# Shaping a minibinder for a Paenibacillaceae mRNA interferase

How can a small protein cover a surface where oily and charged groups lie side by side? This site on an mRNA interferase from Paenibacillaceae mixes leucines, isoleucines and aromatic rings with lysines, arginines and exposed backbone. Burying hydrocarbon is generally favorable, but a polar group taken out of water needs a new partner.

The target sequence: MAQIIDWLQTERTIQRGELYLCDLPAERGSVQSKYRPVIILQNNTGNRHSPTTLIAPLTRQNKPLPTHVHLREGIAGLLYDSHVLCEQIRTIDKSCLAKYIGKIDFDTEEFRNIEKSILISLGFK

The starting binder, 63 residues long: GDDAELYMEEIKKEVEEIYKKYPKKDKKLEKLLKDFFKNPDKDVKKAIKIYRKIIKRLFKLLQ

In silico complex, binder last:
Amino acid sequence: MAQIIDWLQTERTIQRGELYLCDLPAERGSVQSKYRPVIILQNNTGNRHSPTTLIAPLTRQNKPLPTHVHLREGIAGLLYDSHVLCEQIRTIDKSCLAKYIGKIDFDTEEFRNIEKSILISLGFK
Amino acid sequence: GDDAELYMEEIKKEVEEIYKKYPKKDKKLEKLLKDFFKNPDKDVKKAIKIYRKIIKRLFKLLQ
Repeated sequence: MAQIIDWLQTERTIQRGELYLCDLPAERGSVQSKYRPVIILQNNTGNRHSPTTLIAPLTRQNKPLPTHVHLREGIAGLLYDSHVLCEQIRTIDKSCLAKYIGKIDFDTEEFRNIEKSILISLGFK
Repeated sequence: GDDAELYMEEIKKEVEEIYKKYPKKDKKLEKLLKDFFKNPDKDVKKAIKIYRKIIKRLFKLLQ
């Protein structure tokens, strides 16, 4: 797969809609961090100028909720069926991003569903 | 869920591609590539740490 070389040859800042394998810090008494895919949600001005970004994690576990968005295996380079947990938006340091997976295009139903689920999570109608 | 192992085959393929295409004029990158290929398959966290150093170094070299 030649995509990593092409990706590296572009001007690289992280961009909204990209998916990364991410080293997420351990939660509540867990002894180890976990690697999980995340989607970048922060606007690109913030992505260019801040050491941090905003993400939502993905999980392979299917729990149907209005704030979870299904992404079928193969979308944007995902290797497994995944669900974006839009209610778990959090700030991370960019150094937690370990590996580029791919990007969801803004003009797709998947991305529109993610935006809707974020609004639901934040209490918008 | 820890998804690191699930992406290891893709990481290995990417490192192999880097080795094929940018092999030998940078001592730091060559050392990192050797370290990656010497790492046992079961040490996924170490593999990812080396992978990240490879990507960072290669990005610098391509600027």

None of these binders has been made or tested, so all structures and outcomes are computed predictions. Each trial mutates the parent, meaning the best binder so far, and is compared with it.

## Trial 1: E17I

Does E17I leave the target bound more firmly than the parent does? No, about as firmly, by prediction. On binder helix 1, E17 touches target A2, whereas isoleucine meets target I5. Binder I55 and F59 gain contact with target W7, while I55 loses target I4. These exchanges bring no clear benefit, and the parent stays.

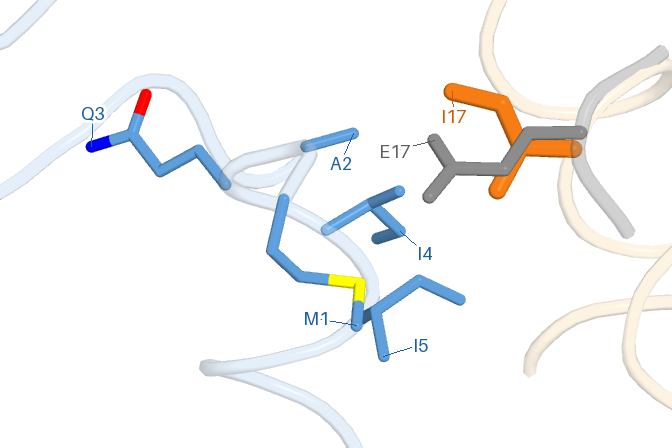
E17I near target A2 and I5, with the old side chain gray, the new one orange and target residues blue. In every panel, a dashed line is a polar contact in that particular model; the text goes by what most predictions agree on, which may be fewer bonds.

## Trial 2: E17D

Does E17D weaken or strengthen the association? It is predicted to do neither. The shorter aspartate gives up target A2 and finds no lasting replacement, which suggests that this contact is worth little. The mutation is not kept.

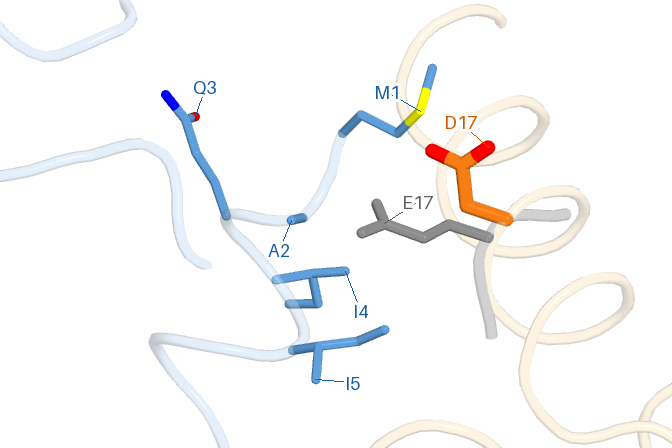
E17D beside target M1 through I5.

## Trial 3: I11F+E14R

Is I11F+E14R likely to make the binder stickier? No, it is predicted to be far less sticky, and is dropped. In the parent, I11 rests against target K99, while E14 forms a salt bridge with that lysine and touches target I4. The variant cannot be placed reliably, so its contacts are unknown. Crowding by phenylalanine and repulsion between arginine and lysine are both possible causes.

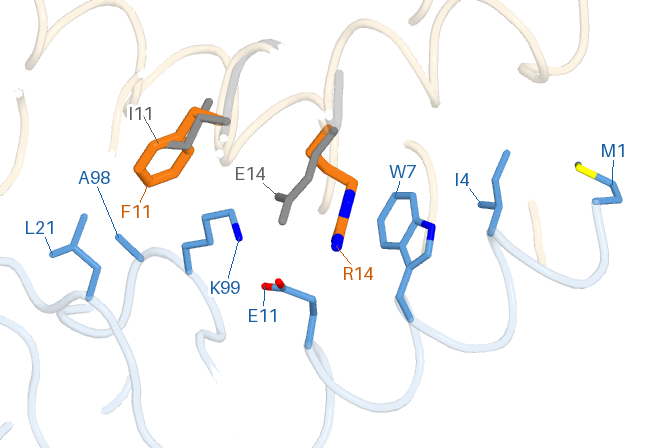
I11F+E14R with target residues including I4, W7 and K99.

## Trial 4: R52K

Would R52K be a stronger or a weaker candidate for binding? Stronger, the prediction suggests. On binder helix 3, both side chains hydrogen-bond to the backbone of target S95 and lie against target A98. Lysine keeps the positive charge in a smaller tip, but the unchanged contacts do not explain the gain. R52K is carried forward.

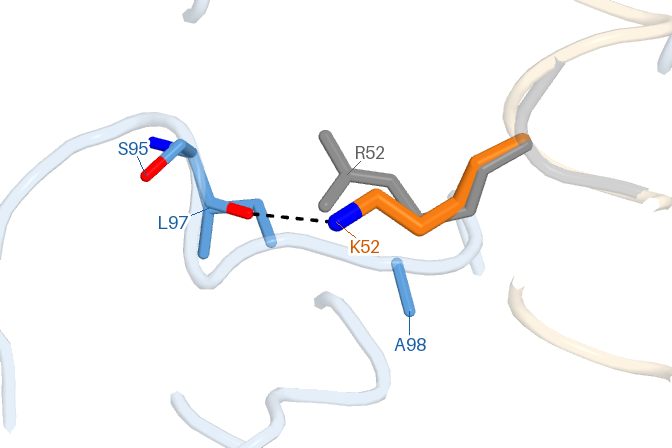
R52K beside target S95, L97 and A98.

## Trial 5: G1E+E17I

Is the target held more firmly with G1E+E17I? Yes, more firmly, as modelled. In the binder's opening loop, G1 only grazes target K34, Y35 and R36. Glutamate reaches target R36, T59 and R60, hydrogen-bonding to T59 and the R60 backbone and pairing with the R60 charge. Binder I17 adds target I4 and I5 to an existing contact with M1, and binder D2 meets target K34.

Since E17I alone is neutral on the earlier parent, the acid entering a basic patch is the likelier cause, although the mutations may cooperate. Both join the parent.

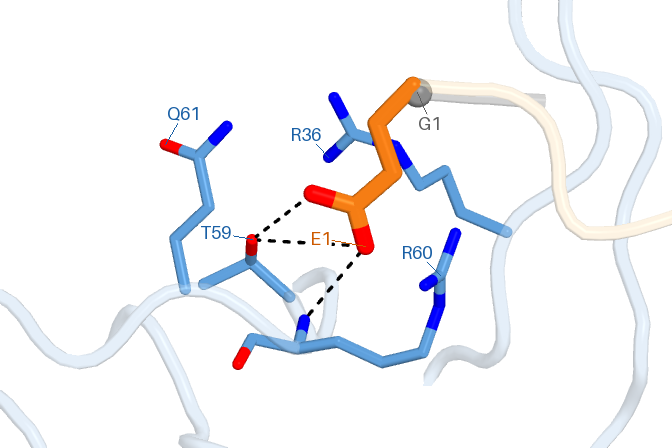
G1E among target R36, T59, R60 and Q61.

## Trial 6: L6Y

Does L6Y loosen or tighten the association? Neither, according to the prediction. Like leucine, tyrosine on helix 1 lies against target R60 and Y80, and it adds a hydrogen bond to R60. Binder D3 and Y7 also gain contacts with target Y80. The new bonding may only repay the cost of displacing water, and the parent stays.

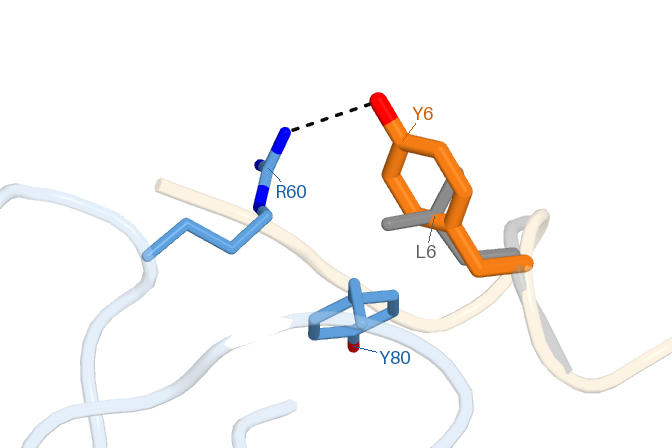
L6Y beside target R60 and Y80.

## Trial 7: A4I+Y7M

Should we expect a stickier binder from A4I+Y7M? No, predicted binding is far weaker. Both helix 1 positions keep their partners: target Y35 for position 4, and target L21, L79 and I101 for position 7. However, binder D2 loses target K34, binder I17 loses target I4, and binder K45 loses its hydrogen bond to the target S33 backbone. Isoleucine may crowd the interface, or methionine may fill the oily patch less well than a ring. The pair is dropped without either effect being isolated.

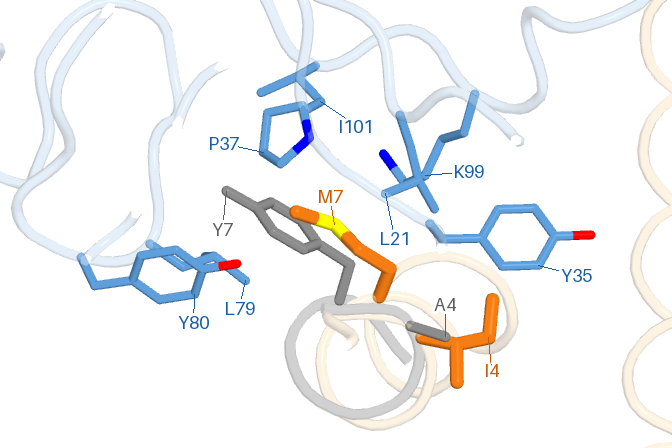
A4I+Y7M with target residues including L21, Y35, L79 and I101.

## Trial 8: E1W+L58H

Would E1W+L58H make a stronger or a weaker binder? Weaker, it seems from the prediction. Tryptophan still touches target R60 but forfeits glutamate's salt bridge and hydrogen bonds. On helix 3, histidine trades nonpolar contact with target L8 for a hydrogen bond to its backbone, and binder F59 moves from target R12 to T10 and E11. Either mutation could be responsible, and neither is kept.

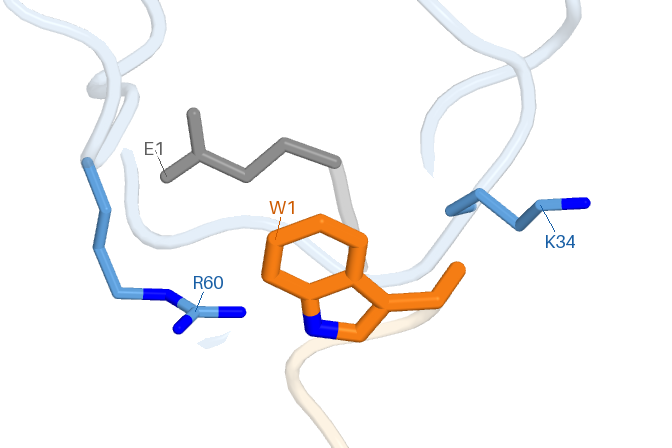
E1W near target K34 and R60, with the old binder overlaid on the new pose.

## Trial 9: K52Q+L62E

Does K52Q+L62E give a firmer hold on the target? No, the predicted hold is about the same. Glutamine preserves the contacts with target S95 and A98, while glutamate near the end of helix 3 largely loses leucine's contact with target L8. Binder K49 gains a salt bridge to target D23. The effects may be small or may cancel, and the parent stays.

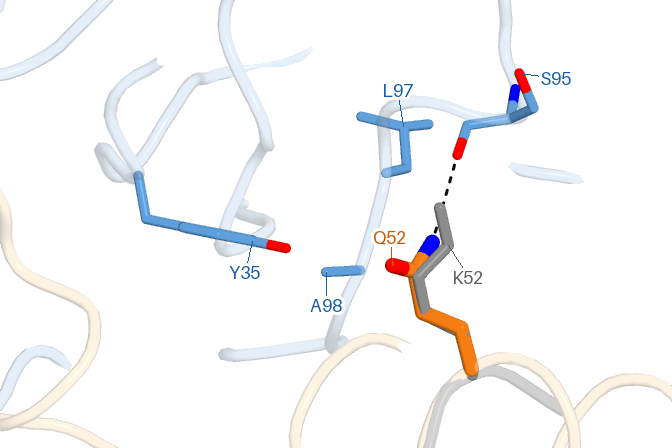
K52Q with target Y35, S95, L97 and A98.

## Trial 10: E14Q

Does E14Q weaken or strengthen the association? It strengthens it, in the prediction. Binder position 14 gives up target I4 and the salt bridge to target K99, settling against target W7. Binder I17 and I18 also meet that ring, and binder K56 reaches target E11, while contacts with target I5 disappear. Covering the tryptophan plausibly outweighs the lost charge pair. E14Q is carried forward.

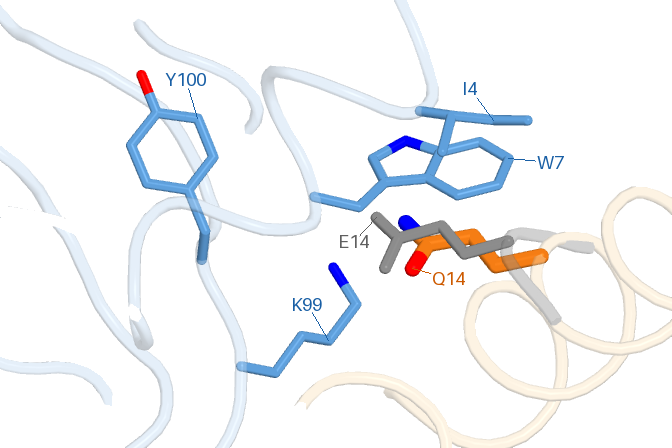
E14Q among target I4, W7, K99 and Y100.

## Trial 11: K49I+I55N

Is K49I+I55N likely to make the binder stickier? No, less sticky, as computed. On helix 3, K49 only brushes target Y35, and isoleucine finds no regular partner. N55 still meets target L8, but setting a polar amide against leucine may be costly. The salt bridge from binder K56 to target E11 also goes. The two effects cannot be separated, and the pair is dropped.

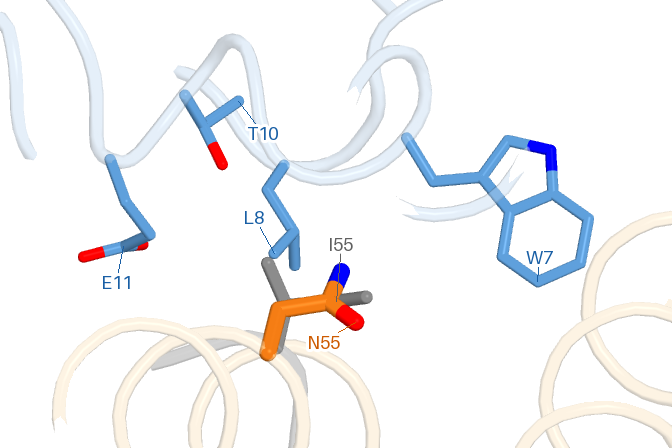
I55N near target W7, L8, T10 and E11.

## Trial 12: F59L

Would F59L be a stronger or a weaker candidate? Weaker, by prediction. On helix 3, phenylalanine spans target L8, E11 and R12, whereas leucine reaches only L8. Binder K56 loses its salt bridge, and binder Y7 loses target P37. Hydrophobicity without the ring's breadth appears insufficient, so F59 stays.

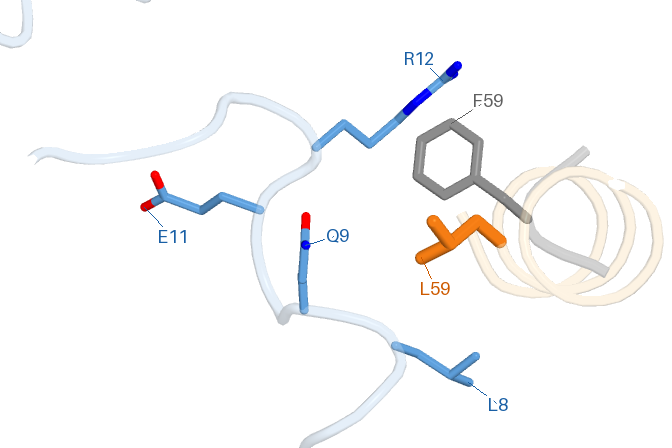
F59L beside target L8, Q9, E11 and R12.

## Trial 13: Y51T

Does Y51T leave the target more firmly bound? No, far less firmly, as modelled. Tyrosine extends from helix 3 to target K99, a contact that the short threonine cannot sustain. Binder Y7 gains a hydrogen bond to the target L79 backbone but loses target P37, and binder K56 loses its salt bridge. Y51 stays, its ring probably valuable as cover for the lysine's hydrocarbon stem.

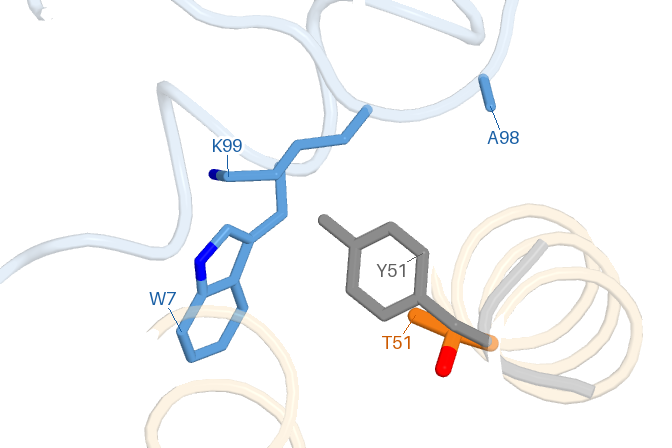
Y51T near target W7, A98 and K99.

## Trial 14: Q14Y

Does Q14Y weaken or strengthen binding? It is predicted to weaken it greatly. Tyrosine lies against target K99 instead of W7, the binder sits differently, and its K56 and F59 both lose target E11. The ring may be too bulky for the arrangement that glutamine allows. Q14 stays.

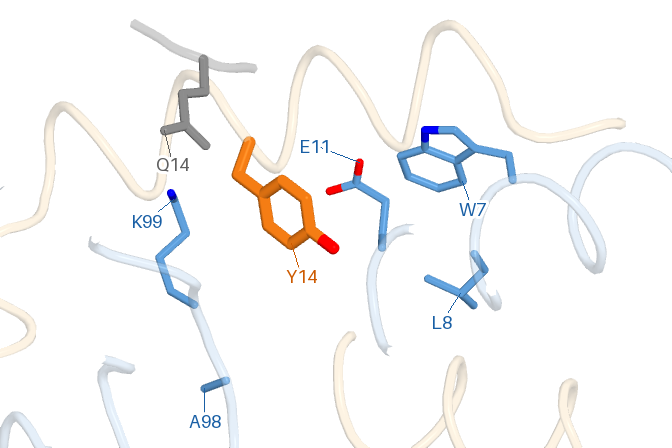
Q14Y with target residues including W7, E11 and K99.

## Trial 15: K45R

Is the binder likely to be stickier with K45R? No, predicted binding is essentially unchanged. On helix 3, arginine keeps lysine's contacts with target Y35 and the S33 backbone. It adds a salt bridge to target D23, contact with target Q32 and another hydrogen bond to S33. Immobilizing and dehydrating these polar groups may offset the gains. The parent stays.

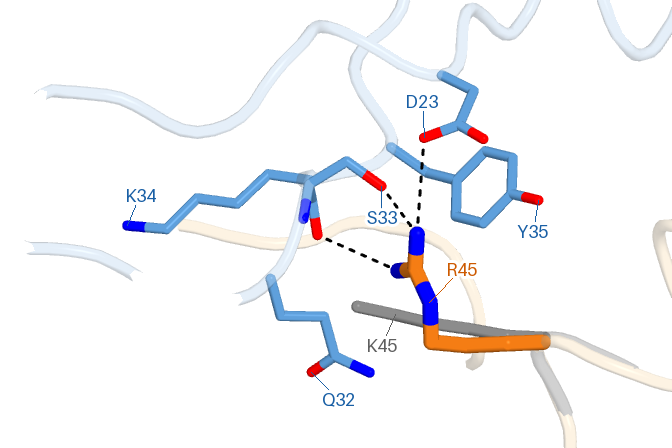
K45R among target D23, Q32, S33, K34 and Y35.

## Trial 16: D2E+I17V

Would D2E+I17V be a stronger or a weaker candidate? Neither; the predictions look equivalent. In the opening loop, glutamate retains target K34 and the hydrogen bond to the target Y35 backbone, and now also leans against Y35. Valine keeps target W7 and adds target I4. Both mutations conserve side-chain chemistry, and neither is adopted.

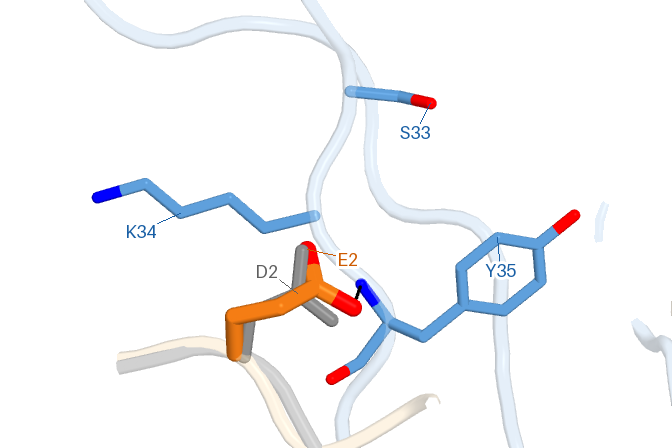
D2E beside target S33, K34 and Y35.

## Trial 17: K52Q

Does K52Q alone hold the target more firmly? No, about as firmly, by prediction. Glutamine keeps target A98 but this time loses the hydrogen bond to the target S95 backbone. Binder K49 again pairs with target D23, perhaps compensating. K52 stays.

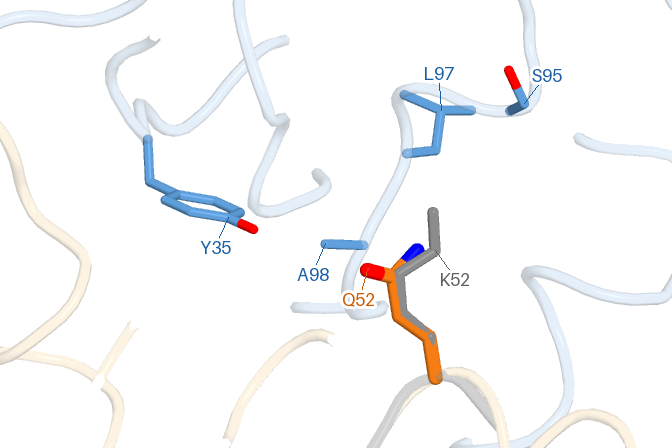
K52Q near target Y35, S95, L97 and A98.

## Trial 18: A4R

Does A4R weaken or strengthen the association? It weakens it greatly, in the prediction. Alanine sets its methyl group against target Y35, while the arginine variant yields no trustworthy placement from which to read contacts. A shortage of room would fit both this result and A4I+Y7M. A4 stays.

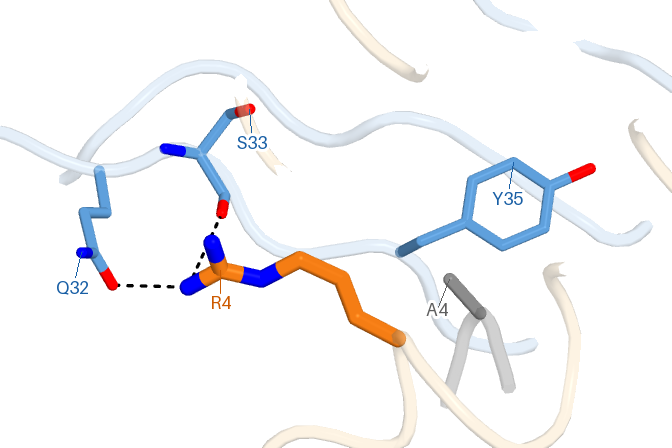
A4R beside target Q32, S33 and Y35.

## Trial 19: F59K

Is F59K likely to make the binder stickier? No, it is expected to be less sticky. Lysine keeps only target L8 and forms no salt bridge with nearby target E11. Binder K56 also loses that glutamate, and binder Y7 loses target P37. As with F59L, the missing ring is a plausible cause, and the mutation is dropped.

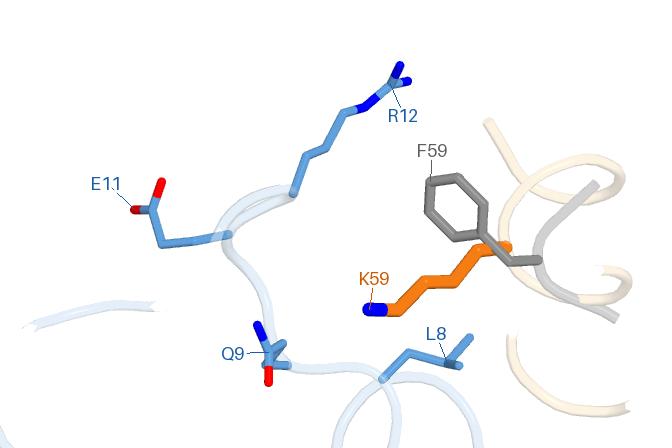
F59K beside target L8, Q9, E11 and R12.

## What this target wants from a binder

The best design carries G1E+E14Q+E17I+R52K and is predicted to bind far better than the starting one.

Its sequence: EDDAELYMEEIKKQVEIIYKKYPKKDKKLEKLLKDFFKNPDKDVKKAIKIYKKIIKRLFKLLQ

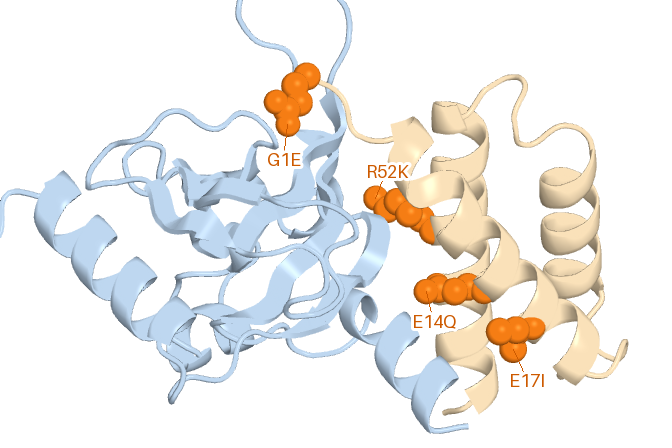
The final complex, with the target pale blue, the binder pale orange and the side chains that differ from the start as orange spheres.

The predictions favor an acidic opening loop, with binder E1 and D3 pairing with target R60, and binder D2 and D3 hydrogen-bonding to the target Y35 backbone. On helix 1, they favor a small residue at position 4 and neutral glutamine at 14, which joins nonpolar positions 17 and 18 around target W7. The best design also keeps Y7 on the patch formed by target L21, L79 and I101, and its E10 and I11 against target K99.

On helix 3, the predictions favor aromatic rings at 51, against target K99, and at 59, across target L8, E11 and R12. Nonpolar binder I55 and L58 cover target L8, and binder K56 pairs with target E11. At 52, lysine is preferred to arginine, and glutamine does about as well as lysine.

The predictions argue against arginine at binder position 4, tyrosine at 14, and removing the rings at 51 or 59. Paired mutations give less certain warnings against losing the acid at 1 or the ring at 7, enlarging 11, or making 55 and 58 polar. Extra polar contacts at 6 and 45 bring no clear predicted gain.